Fitting a nanobody to ribosomal protein uL11

How does a protein grip a surface crowded with charges? Burying a charged group strips away its water, so a binder must offer polar partners in return while finding enough hydrocarbon to rest against. This site on uL11, a protein of the bacterial large ribosomal subunit, mixes acidic and basic residues with scattered nonpolar ones.

The target sequence: MAKKITRTMKIMAMGGAASPAKLGQKLGPYGIGAKFCQDFNAKTGDRRDELVPCVLTIYEDKTFEIVLKTSPVTYLLKKATGIEKGSSGKTAVAHISKDEVKKIAEYKLPDLNVDSLDAAIRSVEGTAKSMGIIVD

The starting nanobody: QVQLVESGGGLVQAGGSLRLSCGASGTSFKVNIFGWYRQASGKQRELVASISILGFTNYADSVKGRFTISRDNAKNTVYLQMNSLKPEDTAVYYCKASLSRRSSLYAYWGQGTQVTVSS

Structure prediction before any mutation:
Amino acid sequence: MAKKITRTMKIMAMGGAASPAKLGQKLGPYGIGAKFCQDFNAKTGDRRDELVPCVLTIYEDKTFEIVLKTSPVTYLLKKATGIEKGSSGKTAVAHISKDEVKKIAEYKLPDLNVDSLDAAIRSVEGTAKSMGIIVD
Amino acid sequence: QVQLVESGGGLVQAGGSLRLSCGASGTSFKVNIFGWYRQASGKQRELVASISILGFTNYADSVKGRFTISRDNAKNTVYLQMNSLKPEDTAVYYCKASLSRRSSLYAYWGQGTQVTVSS
Repeated sequence: MAKKITRTMKIMAMGGAASPAKLGQKLGPYGIGAKFCQDFNAKTGDRRDELVPCVLTIYEDKTFEIVLKTSPVTYLLKKATGIEKGSSGKTAVAHISKDEVKKIAEYKLPDLNVDSLDAAIRSVEGTAKSMGIIVD
Repeated sequence: QVQLVESGGGLVQAGGSLRLSCGASGTSFKVNIFGWYRQASGKQRELVASISILGFTNYADSVKGRFTISRDNAKNTVYLQMNSLKPEDTAVYYCKASLSRRSSLYAYWGQGTQVTVSS
């Protein structure tokens, strides 16, 4: 018999570094905070330098499933360039090399709706441009 | 179907070296994250080292300075150079490859290769 879903939500945490202290407000109502952190950290210990999104499905019996996701392009661009905030003043200008863009494009290629690495590169460059990042 | 094939394990004297390799086949995409894990008899499997396609590495504290992880993206292959081996390094070593599909990461595991370090 299929378990009844209580909630589906998205959680983002650095790999290996989910903590009940940081997630208590989101997960406290469901009573799974400690178990979630243990499972997430066990599964993401090899991603400690990444922001790891996941989809969390919580069932009525207090069990849950997680689906780990790749890091967003915007996060990877911020990490590569060191920028940390958006356009409130439009004063943040940063540069990223073509080699770094290619690495991000290779990371995201299976996830992008494109048919070539060159198309993936153009997609990443477009996102960089929208964030005020110059590709050179 | 993605398959991982480990090689390079064996018996070695303490202080010696081994190089493990693991090739991923059955995909046209490069592996996002390779990892080497080990499981000693009666213990839980533990991360030894990992390397992402972006070049970031992680190492267990117990192997830092002695082990080096590297990858060859053209061959979709990961390596673990293990130097200054100790009897405590004796374990079955497993290759893990994480591959993306539609933004979800899926893990694939090799069958493991035995490393035995004699005193």

All structures and binding changes here are computed, and none has been confirmed by measurement. Residues are numbered sequentially along each chain, not by an antibody scheme.

In the starting model, the binder's Tyr37, Ser50 and Lys96 make polar contacts with target Asp46. Of the three binding loops, CDR1 and CDR2 meet around target Tyr107, while CDR3 reaches target Leu68 and Asp111. Each step applies two mutations to the parent, the best design so far.

The first step is p.Asn32Val + p.Ser50Asn. Binder Asn32 rests on target Tyr107, and binder Ser50 hydrogen-bonds to the backbone of target Asp46. With this pair applied, binding is expected to weaken sharply. No reliable pose emerges, so the cause is uncertain, though asparagine may be too large for the serine's niche. The starting design remains the parent.

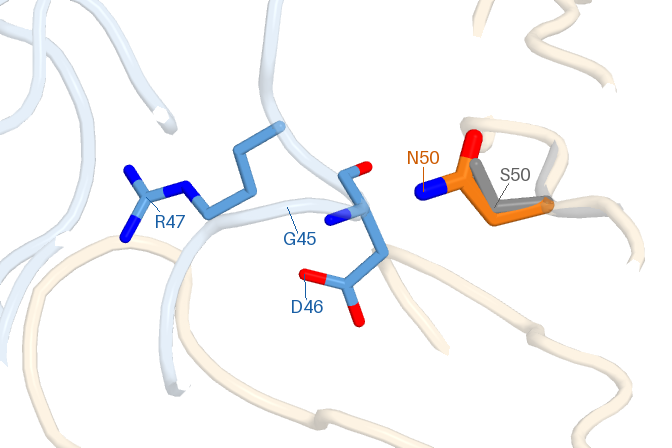
Here p.Ser50Asn is overlaid on the parent's pose, with the old side chain gray, the new one orange, and target Gly45, Asp46 and Arg47 blue. Throughout, dashed lines are the polar contacts of just the one model drawn; the discussion ignores those that don't recur across predictions.

Next, p.Ser50Arg + p.Ser104Arg replaces binder serines that hydrogen-bond to target Asp46 and Lys69, respectively. The variant shows far poorer predicted binding and cannot be placed with confidence. Both arginines would bring bulk and positive charge near basic target residues, which may be the trouble.

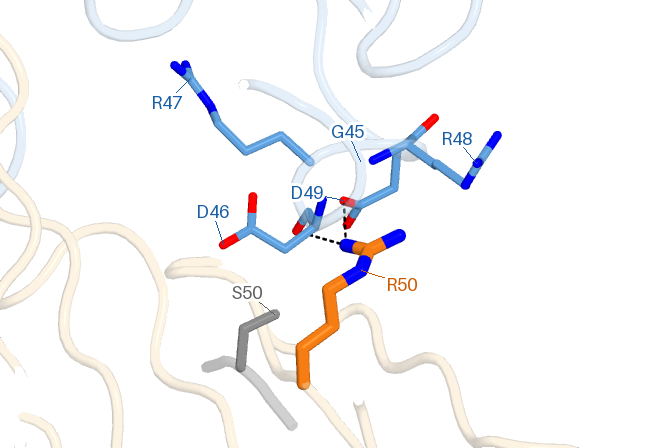
The p.Ser50Arg mutation beside target Asp46, Arg47 and Arg48.

In p.Phe29Leu + p.Phe56Leu, the binder's Phe29 starts against target Pro110, and its Phe56 against target Asp49 and Lys79. Relative to the parent, the pair makes the modelled interaction weaker. Neither leucine keeps a steady contact, suggesting that the broad rings reach surfaces a smaller side chain cannot.

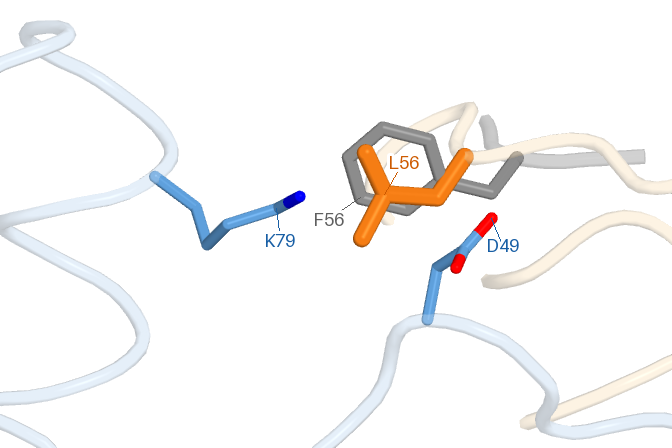
The p.Phe56Leu mutation with target Asp49 and Lys79.

The step p.Ser100Gly + p.Ser103Arg changes two CDR3 serines that hydrogen-bond to target Asp111. This form is predicted to perform worse than the parent. Binder Arg103 engages target Pro110 and Asn113 but gives up a backbone bond to target Thr70, while the glycine has no hydroxyl to offer. Other contacts disappear too, so the loop probably shifts.

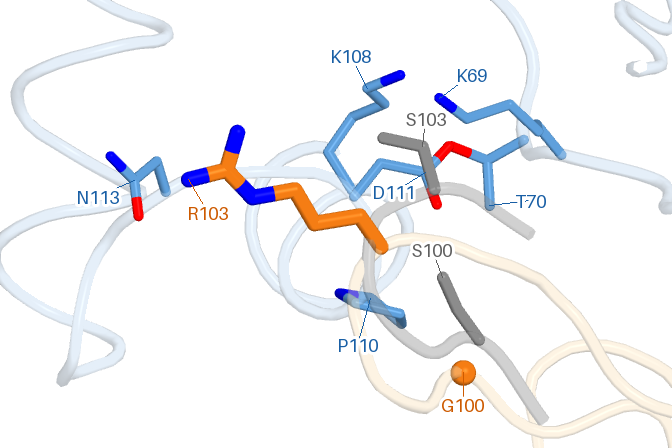
Both p.Ser100Gly and p.Ser103Arg near target Pro110, Asp111 and Asn113.

With p.Phe56Leu + p.Leu105Phe, the ring beside target Asp49 and Lys79 changes along with binder Leu105, which lies against target Arg47 and Thr70. The predicted consequence is weakened binding. The new phenylalanine adds packing against target Leu68, but the new leucine holds only target Lys79, and hydrogen bonds to target Asp46 and Thr70 vanish elsewhere. The losses apparently outweigh the gain.

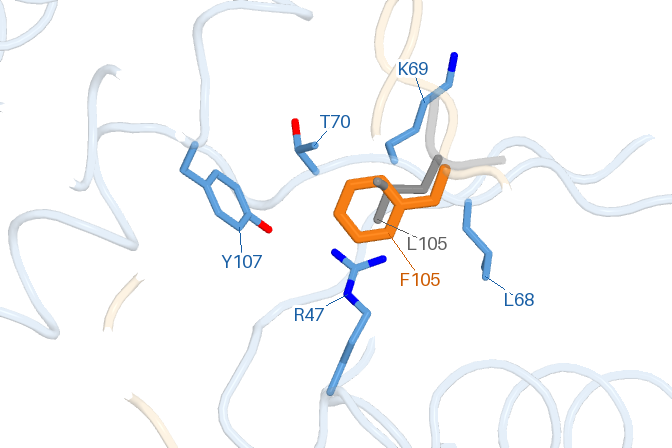
The p.Leu105Phe mutation among target Arg47, Leu68 and Thr70.

In p.Asn32Leu + p.Leu54Tyr, both original residues touch target Tyr107, and binder Leu54 also meets target Lys103 and Ile104. When these mutations are applied, the modelled grip should weaken greatly. There is no dependable pose to inspect. Tyrosine might crowd the target helix, or binder position 32 might need its polar amide.

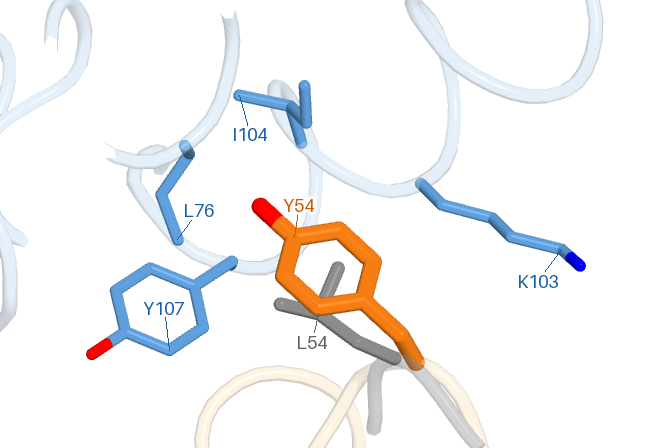
The p.Leu54Tyr mutation on the parent's pose, near target Lys103, Ile104 and Tyr107.

The pair p.Ser103Arg + p.Leu105Phe alters residues whose backbones bond to those of target Thr70 and Leu68, respectively. The variant shows poorer computed binding. Both new side chains lean on target Lys69, and the Leu68 bond survives, but the Thr70 bond does not. Extra bulk may spoil the close fit between the chains.

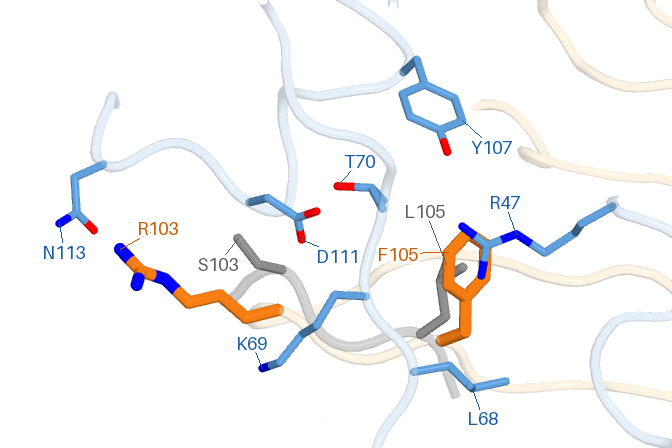
Both p.Ser103Arg and p.Leu105Phe with target Leu68, Lys69, Thr70 and Asp111.

Next comes p.Arg101Tyr + p.Leu105Thr. Binder Arg101 only grazes target Asp111, whereas the leucine sits against target Arg47 and Thr70. Compared with the parent, the predicted interaction is much weaker, with no trustworthy pose. Small, polar threonine plausibly fails to replace the leucine's packing, though the tyrosine may contribute.

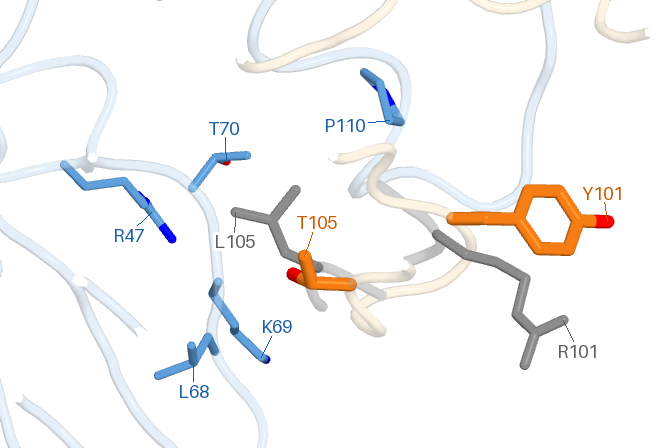
Both p.Arg101Tyr and p.Leu105Thr with target Arg47, Thr70 and Pro110.

In p.Asn58Arg + p.Arg102His, binder Asn58 lightly brushes target Asp46, Arg48 and Asp49, and binder Arg102 skims target Lys69, Pro110 and Asp111. This form is expected to perform far worse than the parent. Its placement is unresolved, and such faint original contacts do not explain the drop.

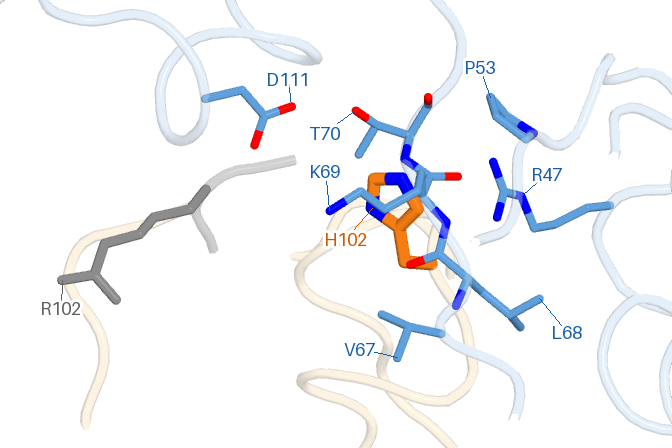
The p.Arg102His mutation on the parent's pose, with target Lys69, Thr70 and Asp111.

The step p.Arg102Leu + p.Ser104Arg changes that same lightly engaged arginine and the serine bonded to target Lys69. The computed result is weakened binding. Binder Arg104 now lies against target Val67, while binder Ser103 loses its backbone bond to target Thr70. A long side chain at position 104 may disturb its neighbour.

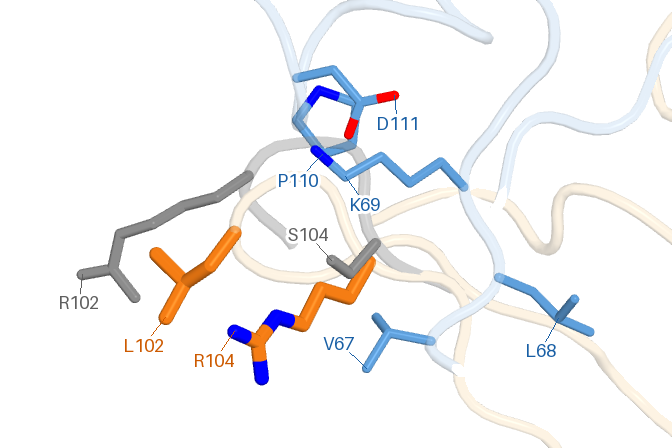
Both p.Arg102Leu and p.Ser104Arg near target Val67, Lys69 and Pro110.

With p.Ser100Asn + p.Leu105Lys, the binder exchanges a serine bonded to target Asp111 and the leucine resting on target Arg47 and Thr70. Once both are in place, predicted binding falls steeply. No convincing pose is found, but a lysine near target Arg47 and Lys69 could suffer charge repulsion.

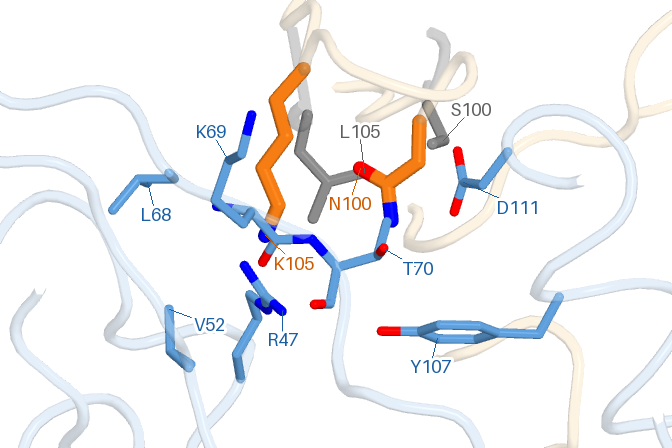
Both p.Ser100Asn and p.Leu105Lys on the parent's pose, with target Arg47, Lys69 and Asp111.

In p.Ile33Asp + p.Tyr59Ile, binder Ile33 begins against target Asp46 and Arg47, while binder Tyr59 has no lasting target contact. The variant shows much poorer predicted binding, and its pose is uncertain. Swapping a hydrophobic side chain for an acid beside target Asp46 is a likely cost.

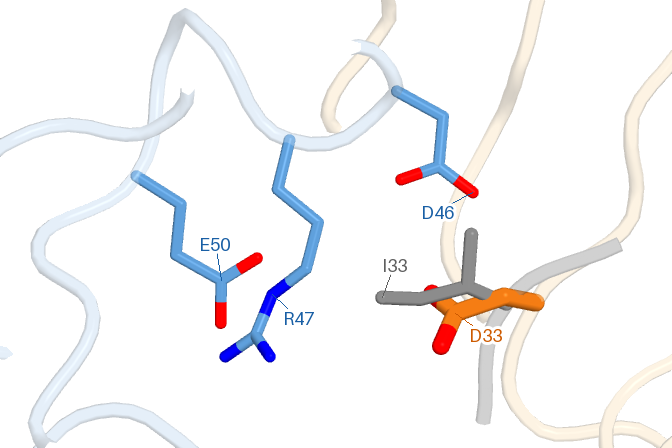
The p.Ile33Asp mutation beside target Asp46, Arg47 and Glu50.

Still working from the starting design, p.Ser52Asn + p.Phe56Trp changes a serine just within reach of target Glu50 and the ring on target Asp49 and Lys79. Relative to the parent, the pair makes the modelled interaction stronger. Binder Trp56 keeps both contacts and extends to target Glu50, Tyr75 and Leu76, while the asparagine remains marginal in this model. The larger ring probably drives the gain, though it is not tested alone. This variant becomes the parent.

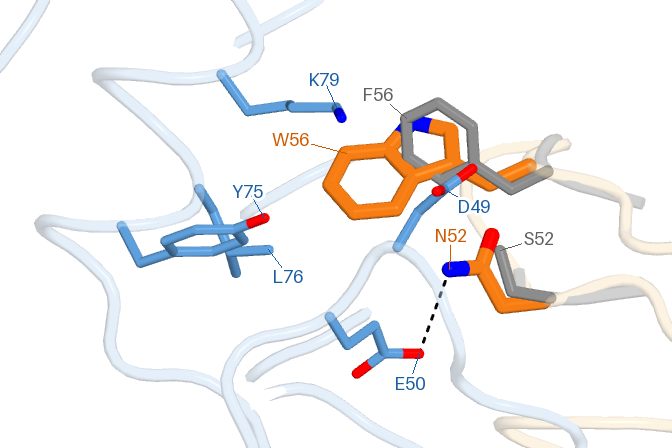
Both p.Ser52Asn and p.Phe56Trp with target Asp49, Glu50, Tyr75, Leu76 and Lys79.

Next is p.Ile53Leu + p.Ser103Gly. In the new parent, binder Ile53 lies on target Glu106 and Tyr107, and binder Ser103 simply rests against target Asp111. This form is predicted to outperform the parent. The leucine keeps the same partners, the glycine backbone hydrogen-bonds to target Lys69, and binder Asn32 and Leu105 gain packing on target Tyr107 and Leu68, respectively. Glycine's flexibility may help CDR3 settle. Both mutations carry forward.

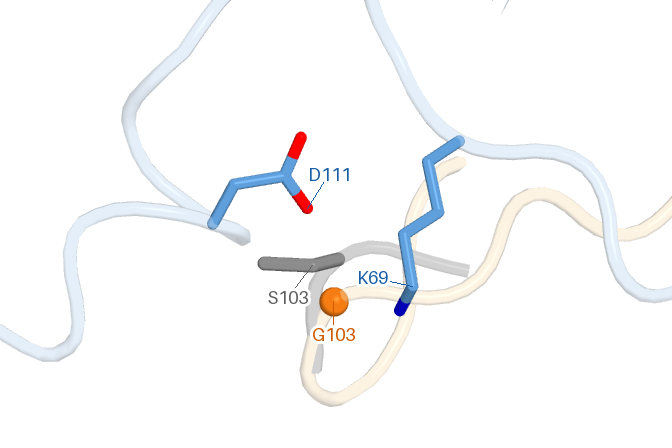
The p.Ser103Gly mutation with target Lys69 and Asp111.

In p.Leu54Ile + p.Ser104Ala, the leucine contacts target Lys103, Ile104 and Tyr107, while the serine by now only skims the target around Lys69. The predicted consequence is strengthened binding. Binder Ile54 retains those partners and adds target Leu76, perhaps because its different branching fits better between the helices. The alanine makes little contact, and the hydroxyl seems dispensable. Both mutations join the parent.

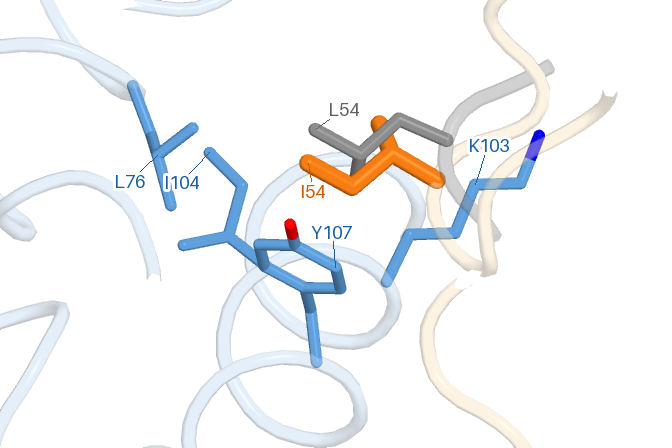
The p.Leu54Ile mutation among target Leu76, Lys103, Ile104 and Tyr107.

The step p.Ile33Asp + p.Arg102Tyr replaces the isoleucine on target Asp46 and Arg47 and an arginine grazing target Pro110. With these applied, binding is expected to weaken sharply. Binder Asp33 sits close to the like-charged target Glu50, the new tyrosine finds no steady partner, and binder Tyr37 loses its bond to target Asp46. Repulsion would fit both appearances of this aspartate. The parent stays.

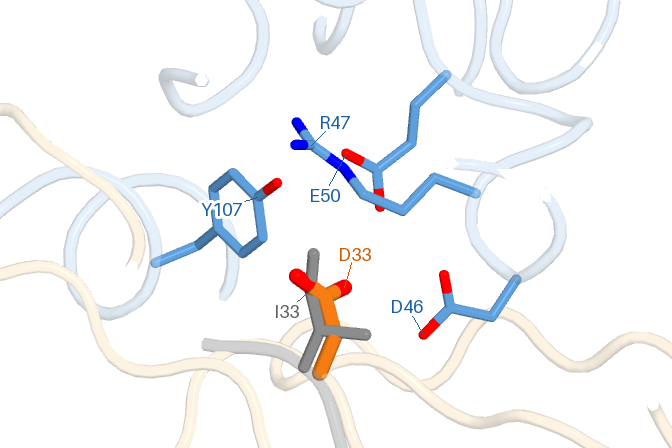
The p.Ile33Asp mutation with target Asp46, Arg47, Glu50 and Tyr107.

The pair p.Asn32Phe + p.Asn52Leu changes asparagines that, in the current parent, hydrogen-bond to the target's Tyr107 backbone and Glu50, respectively. The variant shows far poorer computed binding and is dropped. The phenylalanine lies against target Tyr107 and Pro110, but both hydrogen bonds go, and binder Ile54 loses target Leu76 and Ile104. Nonpolar bulk seems a poor substitute for these amides.

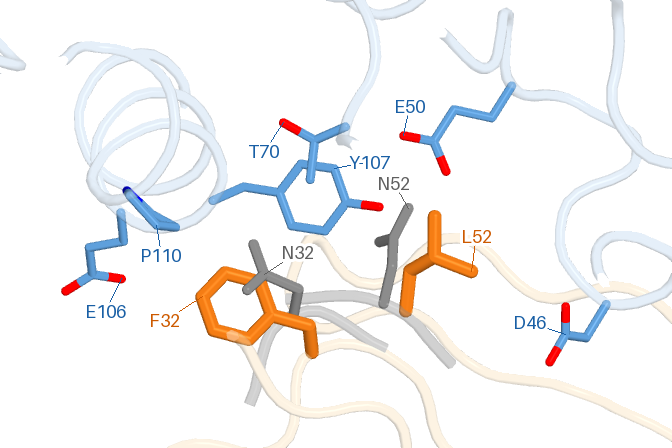
Both p.Asn32Phe and p.Asn52Leu near target Glu50, Tyr107 and Pro110.

In p.Phe29Trp + p.Asn58Tyr, the phenylalanine rests on target Pro110 and the asparagine brushes the target loop around Arg48. This form is predicted to perform about on a par with the parent. Tryptophan keeps the proline contact and tyrosine settles against target Arg48, but binder Asn52 and Trp56 let go of target Glu50. Gains and losses may cancel, and the parent is retained.

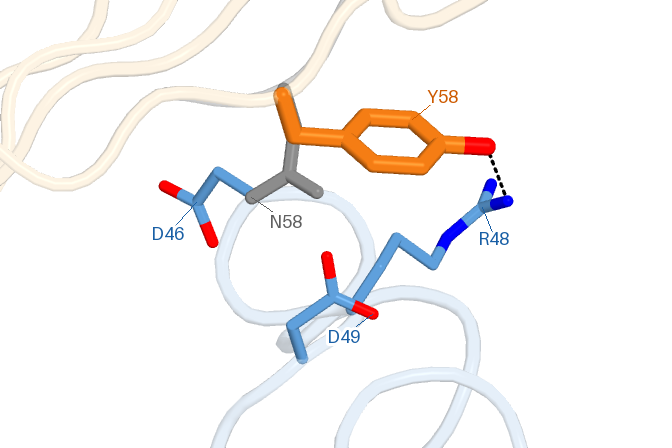
The p.Asn58Tyr mutation beside target Asp46, Arg48 and Asp49.

The best design overall therefore carries p.Ser52Asn + p.Ile53Leu + p.Leu54Ile + p.Phe56Trp + p.Ser103Gly + p.Ser104Ala. It is predicted to bind far better than the start, with a confidently modelled interface.

Its sequence: QVQLVESGGGLVQAGGSLRLSCGASGTSFKVNIFGWYRQASGKQRELVASINLIGWTNYADSVKGRFTISRDNAKNTVYLQMNSLKPEDTAVYYCKASLSRRGALYAYWGQGTQVTVSS

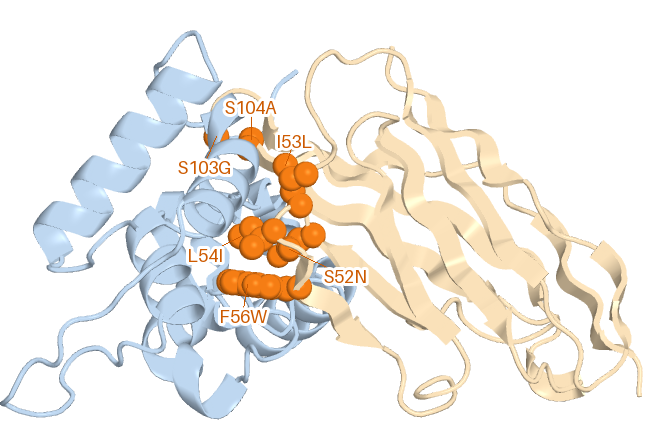
The whole final complex, with the target pale blue, the binder pale orange and the mutated side chains as orange spheres.

What does this target want from a binder? Because mutations come in pairs, preferences at single positions are inferences. Around target Asp46, the predictions favor keeping the binder's small Ser50, hydrogen-bonding Tyr37 and salt-bridging Lys96, flanked by its hydrophobic Ile33 and Leu47. They also favor amides at binder positions 32 and 52, bonded to the target's Tyr107 backbone and Glu50.

Against the target helices, the favored binder side chains are branched and aliphatic at 53 and 54, with a broad tryptophan at 56. An aromatic ring at 29 covers target Pro110. In CDR3, the predictions favor serine at 100 for target Asp111, very small residues at 103 and 104, and leucine at 105, its backbone paired with target Leu68.

On the binder, they argue against an acid at 33, larger residues at 50, hydrophobic replacements at 32, and long, positively charged side chains at 103 through 105. Every variant that replaces binder Arg102 also fares worse, so it is best kept, even though its sparse contacts do not say why.